# Mutating a minibinder against a bacterial YCII-related domain

The surface this binder covers on its target, a bacterial YCII-related domain-containing protein, mixes greasy and charged ground. A leucine, a histidine and a phenylalanine offer a patch for packing, while a helix and the C-terminal tail supply acidic side chains. The 90-residue minibinder meets them with its second and third helices.

Target sequence: MFFVTLKYSEQRDKAGQFMDGHKEWLKRGFDDGVFLMAGSLQPDLGGGIMAHNTALAELQKRMNEDPFVANNVVAADILEIAPAKMDARLAFLSEDGA

Starting binder: SMSLDDLAREMARFLRELEEQERSSDDPEMKEAIRYGRRYMSRQFRSIRRRLRAWQRAGGEDEEEERRLYTSFRNLRRLFRRYFRVLRNQ

Predicted starting complex, target first:
Amino acid sequence: MFFVTLKYSEQRDKAGQFMDGHKEWLKRGFDDGVFLMAGSLQPDLGGGIMAHNTALAELQKRMNEDPFVANNVVAADILEIAPAKMDARLAFLSEDGA
Amino acid sequence: SMSLDDLAREMARFLRELEEQERSSDDPEMKEAIRYGRRYMSRQFRSIRRRLRAWQRAGGEDEEEERRLYTSFRNLRRLFRRYFRVLRNQ
Repeated sequence: MFFVTLKYSEQRDKAGQFMDGHKEWLKRGFDDGVFLMAGSLQPDLGGGIMAHNTALAELQKRMNEDPFVANNVVAADILEIAPAKMDARLAFLSEDGA
Repeated sequence: SMSLDDLAREMARFLRELEEQERSSDDPEMKEAIRYGRRYMSRQFRSIRRRLRAWQRAGGEDEEEERRLYTSFRNLRRLFRRYFRVLRNQ
């Protein structure tokens, strides 16, 4: 599974211009069953996304399609997390051999 | 290769299999884990099926939505197959 940070760049003022496209992009990530959660990085640092059921290369390509990333409103950084322990309610996120 | 309707029928079959595994589990913690996984996958399936029905009612001509529907179903199938492997190894 993955955690993605979408940290604001110097061009964050352009966010309003690309907000509708960004929201449509987010919806596609959830529709495709890849995104589990999206939220704000506190304090006012940008966005965060939890993702699963994809490969790193596929996720990077998906992130590059975000209008915020493509237009330098945010910079995307992908952290891969191999789950070791999790609440039973999240067991469906388990990897093979975990 | 499977049609979109074939994929939808396969996902429905996988949900029924997951329901059976939930019902037959003797371990309360395992039962709860399966229930949450089943609920998540069921929500994913219902969302994709709703999109499939809308695409069909519109005439089935939107090739981009068709491609996205295949992607969504194949991703859900991959998740089901992974989860069944996890459950077998419990």

All structures and binding effects here are computed estimates, untested by experiment. Target residues are always marked as such, and all others belong to the binder. Each mutant is built on the best design so far and compared with it.

## G37L

How does G37L compare with the starting design in affinity? It is predicted to fall far short. G37, on helix 2, only grazes target F92, and with leucine there the binder has no reliable placement. There may be no room for a large side chain.

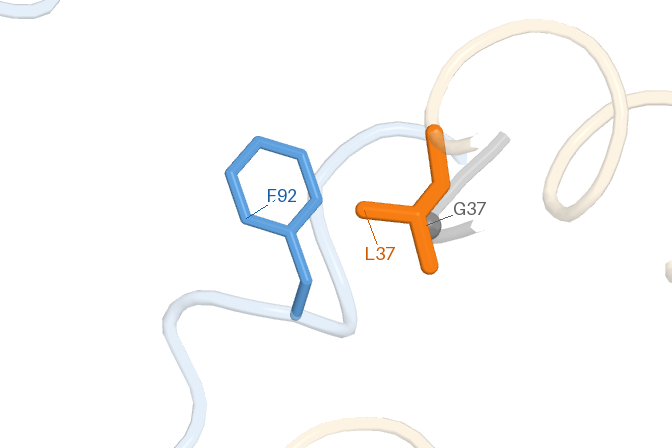
G37L beside target F92, with the old residue in gray, the new one in orange and the target in blue. Throughout, dashed lines are the polar contacts of just the one model drawn; only those that persist from model to model count as bonds in the text.

## Y40R, Q44R, I48L and R82Q

Weaker or stronger with these four mutations? Much weaker, by prediction, with no dependable complex. Y40 had rested against target L36, H52 and F92 and hydrogen-bonded to that histidine, while R82 paired with target E95. Q44 and I48 made only light contact, so losing the ring or the salt bridge seems the likelier cause.

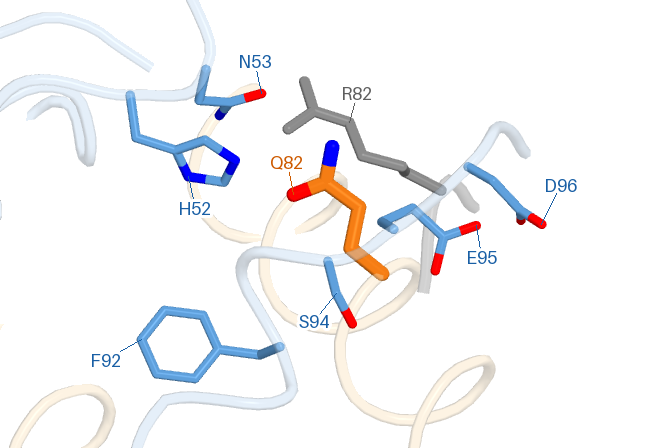
R82Q with target H52, N53, F92 and E95.

## A33E, Y36H, S72E and R82L

Would this mutant bind more weakly or more strongly? Far more weakly, the prediction says, and its position is uncertain. A33 and Y36 had leaned on target A88 and R89, and S72 hydrogen-bonded to target D31 and D32. Glutamate near those acids could be repelled, and leucine cannot replace R82's salt bridge.

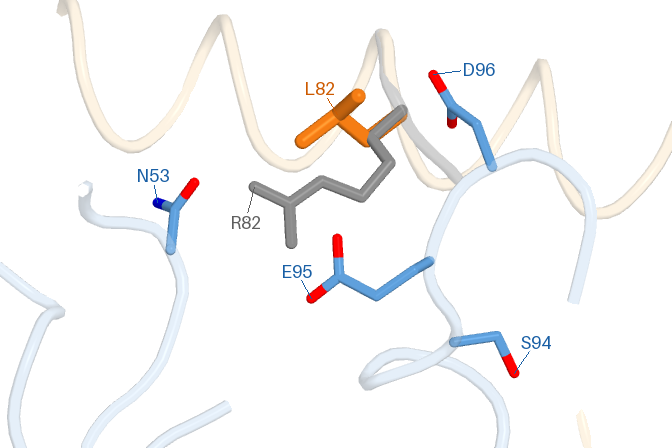
R82L overlaid on the earlier pose, near target S94, E95 and D96.

## Y36W, Y40F, M41L and L79G

Do these mutations make a weaker binder? Yes, a far weaker one is predicted, with no convincing fit. Y40F removes a hydrogen-bonding hydroxyl, and L79G deletes a side chain that lay against target H52. Glycine may also loosen helix 3, though the individual effects cannot be separated.

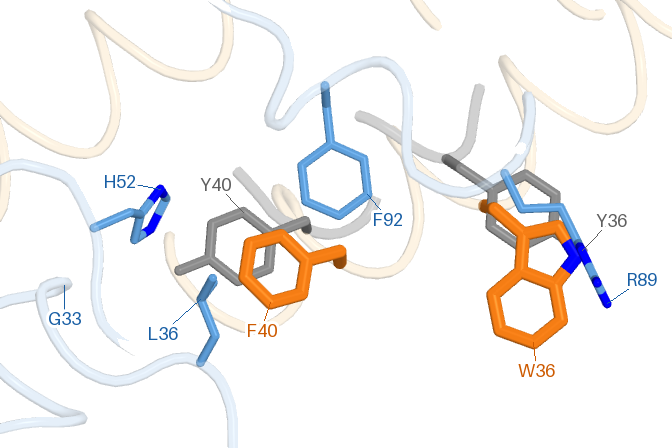
Y40F and Y36W with target L36, H52, R89 and F92.

## Y36Q, G37F, R82S and V86S

Would you expect this set to destabilise the complex? Yes, severe destabilisation is predicted, leaving no trustworthy arrangement. Short serines replace R82, the partner of target E95, and V86, which lay against target S94. Bulk at position 37 is again a suspect.

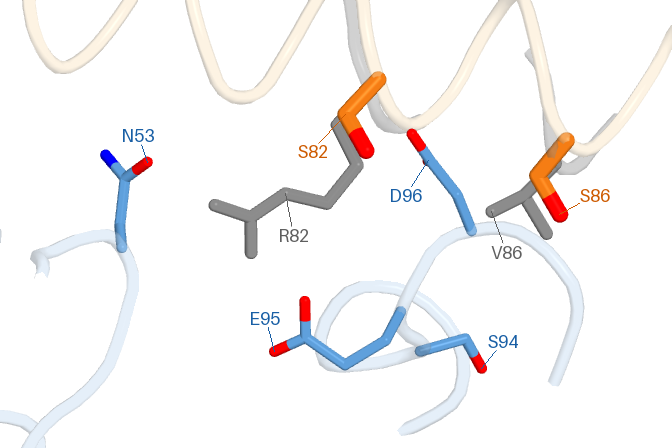
R82S and V86S overlaid on the earlier pose, near target S94, E95 and D96.

## Y36W, L79T, R82Y and R85Y

If the binder carried these mutations, would binding strengthen? No, it is expected to weaken sharply, and no clear binding mode emerges. R82 and R85 had formed salt bridges with target E95 and D96. Neutral tyrosines plausibly suit this acidic tail less well.

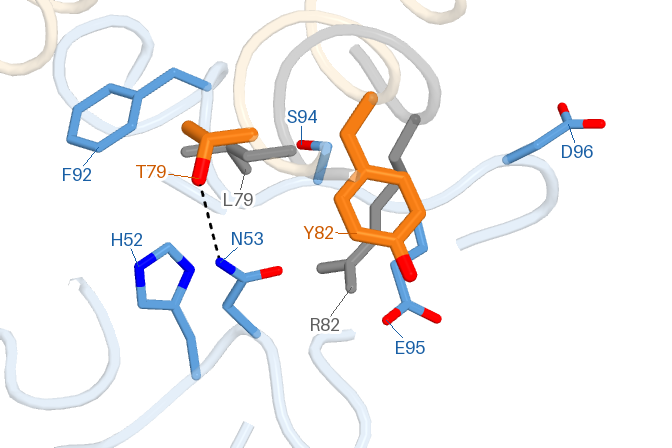
R82Y and L79T with target H52, N53, E95 and D96.

## E29L, S47K, R78T and Y83T

How does this mutant's affinity compare with the best design so far? It falls far below in the prediction. L29 settles against target A88, but T78 loses arginine's hydrogen bonds to target N53, and T83 hardly reaches target F92. Y40 also lets go of target H52. The threonines may be too short to hold helix 3 in place.

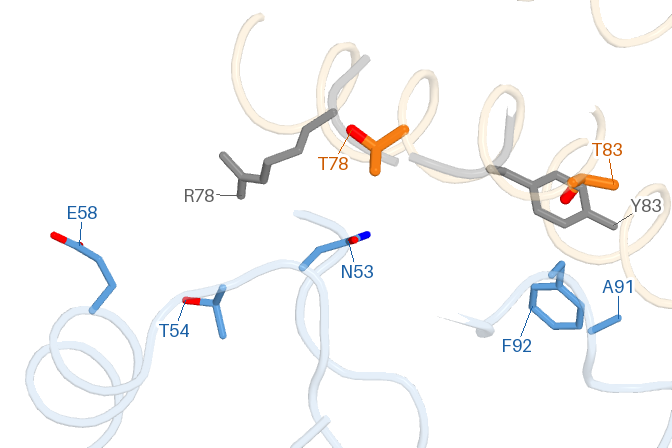
R78T and Y83T with target N53, E58 and F92.

## Y36F, L79V, R82K and V86I

Weaker or stronger with these chemically similar replacements? Weaker, as modelled. F36 keeps its contact with target R89, but V79 moves from target H52 to target N53. K82 lacks the salt bridge to target E95, and I86 only brushes target S94. Small losses of fit may add up.

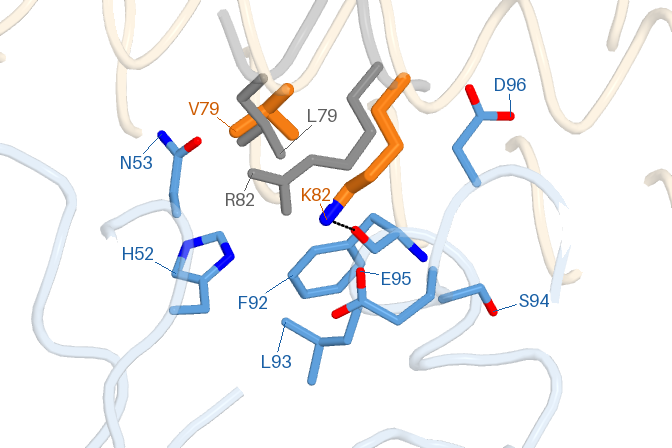
R82K and L79V with target H52, N53, S94 and E95.

## Y40R, S47F, R51K and V86R

Would this combination loosen or tighten binding? It is predicted to loosen it greatly, with no credible docking. R51 had contacted target D31, and V86 target S94. Y40R again puts a charge where a ring met a largely nonpolar patch, a probable mismatch.

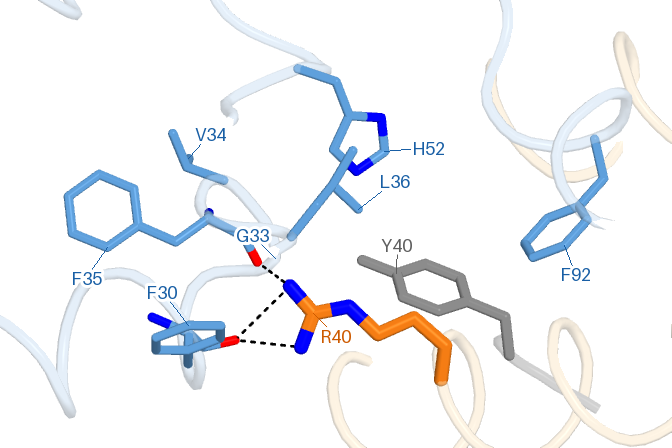
Y40R with target L36, H52 and F92.

## Y40I, S72T, R78F and V86A

Is this mutant a weaker binder? Yes, much weaker by computation, and its placement is unresolved. Isoleucine cannot make Y40's hydrogen bond to target H52, nor phenylalanine those of R78 to target N53. Greasy side chains alone may not satisfy this site.

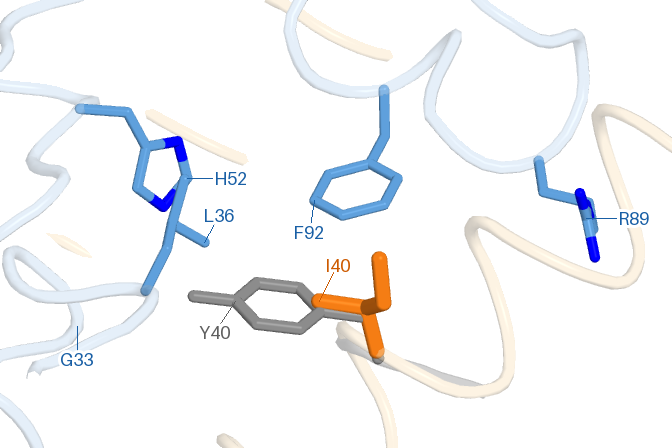
Y40I overlaid on the earlier pose, near target L36, H52 and F92.

## R39M

Should R39M destabilise the complex? No, the modelled complex is more stable, and the mutation is carried forward. Neither residue at this helix 2 position makes a lasting target contact. Elsewhere, R82 gains hydrogen bonds to the backbone of target F92 and S94, and V86 meets target E95, while A33 eases off target A88. The benefit appears indirect.

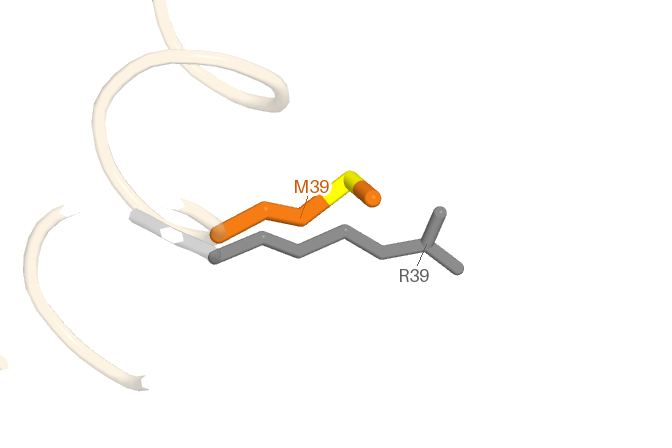
R39M, with no target residue close enough to draw.

## E32R, N75V, L79M and R82W

Would adding these mutations strengthen binding? No, predicted binding drops steeply, without a well-defined complex. N75 had hydrogen-bonded to target D32 and N53, and R82 to the target backbone. Valine has no polar side chain to offer, and tryptophan may be too bulky to stand in for arginine.

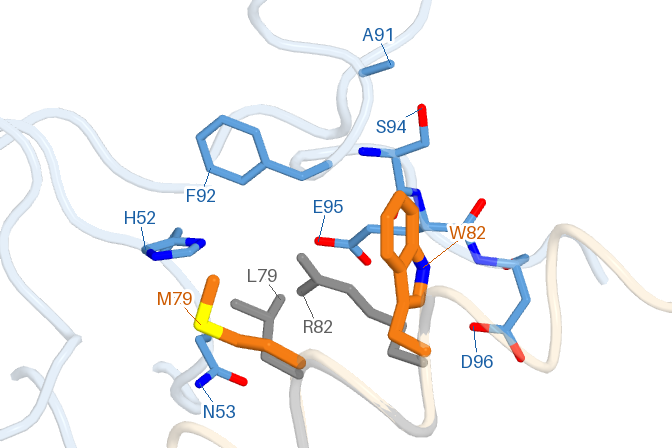
R82W and L79M overlaid on the earlier pose, near target H52, F92 and S94.

## A33V, R78H, L79A and R82N

How does this mutant measure up in affinity? It is computed to fall far short, with no secure position on the target. R78 and L79 had engaged target N53, L79 also target H52, and R82 the backbone of target F92 and S94. All three become shorter, suggesting that reach matters.

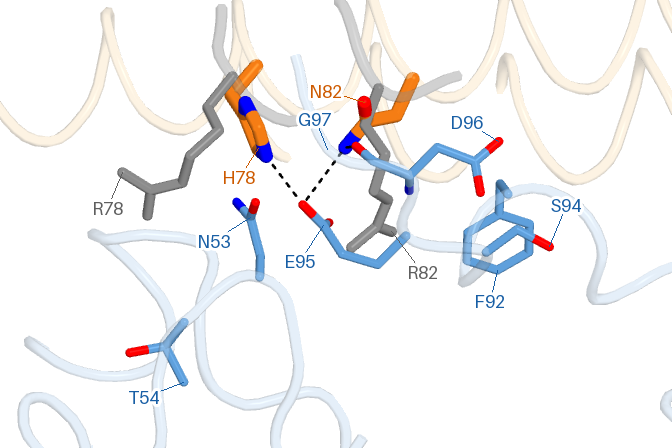
R82N and R78H with target N53, F92, S94 and E95.

## E32T, S47N, L79F and R82K

Weaker or stronger with this group? Stronger, by prediction, so all four are kept. F79 retains leucine's contacts with target H52 and N53 and adds target F92, which Y36 now also meets. T32 rests on target A88, N47 makes no persistent contact, and K82 gives up the hydrogen bonds to the target backbone. The broader ring at 79 is an appealing explanation, but no mutant isolates it.

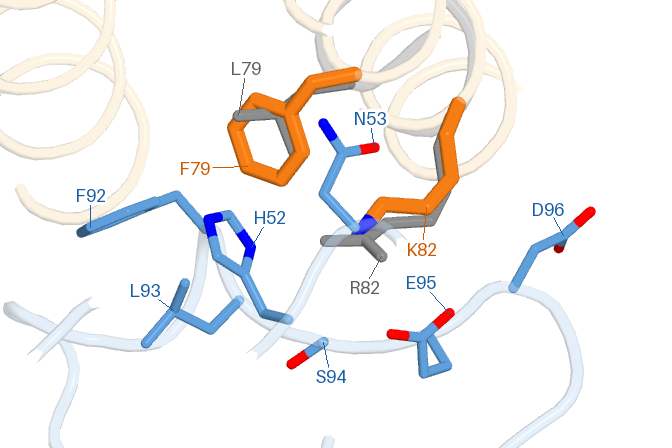
R82K and L79F with target H52, N53, F92 and E95.

## K31R

Would K31R bind more weakly or more strongly? Probably neither, as the predictions are roughly equal. This helix 2 position keeps its charge and has no regular target partner either way. K31 stays.

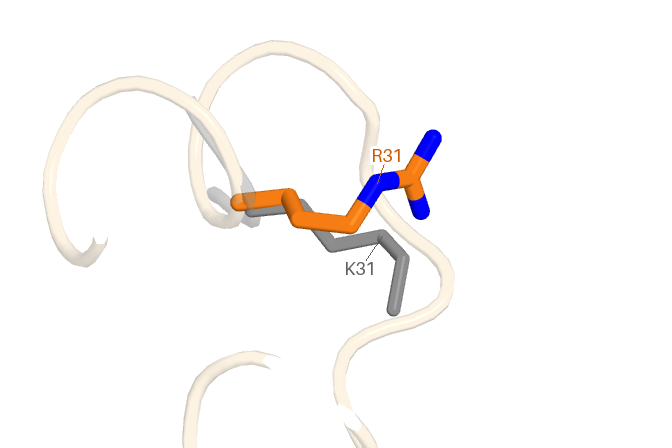
K31R, with no target residue near enough to show.

## E20R, E65A, T71I and Y83F

Do these mutations weaken the binder? No, predicted binding is in fact stronger, and all four are carried forward. On helix 3, I71 presses against target D32, which threonine only skimmed. F83 still meets target F92, suggesting the hydroxyl is dispensable.

N47 and R51 gain hydrogen bonds to target D31, although S72 loses its bond to target D32 and F79 its contact with target N53. Positions 20 and 65 stay off the interface, but removing two glutamates might ease the approach to an acidic surface.

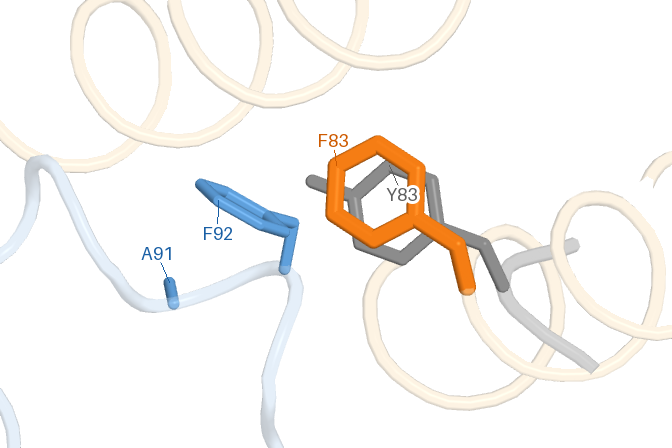
Y83F with target A91 and F92.

## N89R

Would you expect N89R to destabilise the complex? No, computed stability stays about the same. At the end of helix 3, asparagine had no consistent partner, and arginine only grazes target D96 and G97, perhaps too loosely for its charge to help. N89 stays.

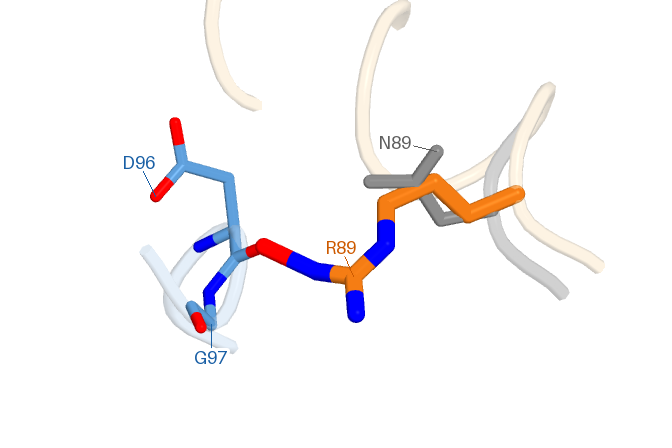
N89R with target D96 and G97.

## The mutations together

The overall best design carries E20R, E32T, R39M, S47N, E65A, T71I, L79F, R82K and Y83F. It is predicted to bind far better than the starting design, with a confidently modelled interface.

Final binder: SMSLDDLAREMARFLRELERQERSSDDPEMKTAIRYGRMYMSRQFRNIRRRLRAWQRAGGEDEEAERRLYISFRNLRRFFRKFFRVLRNQ

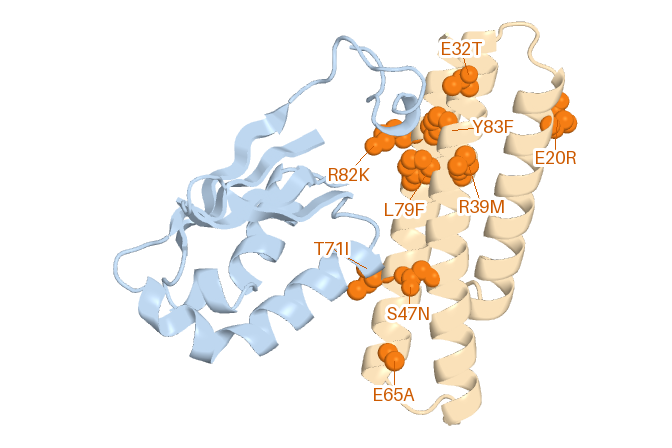
The final complex, with the target in pale blue, the binder in pale orange and the mutated side chains as orange spheres.

## What this target wants

The predictions favor an aromatic core: Y40 against target L36, H52 and F92, F79 against target H52 and F92, and F83 against target F92. T32 and Y36 extend the packing to target A88 and R89, and V86 to target S94.

Around that core, they favor polar and positive side chains. N47, R51, R68, S72 and N75 bond with target D31 or D32, with I71 packed alongside. R78 reaches target N53 and E58, and in the final model K82 and R85 pair with target E95 and D96. Away from direct contact, methionine is preferred to arginine at 39.

They disfavor bulk at 37. With less certainty, because those mutations came in groups, they also argue against losing the rings at 40 and 83, shrinking 79, or removing the positive charge at 78 and 82.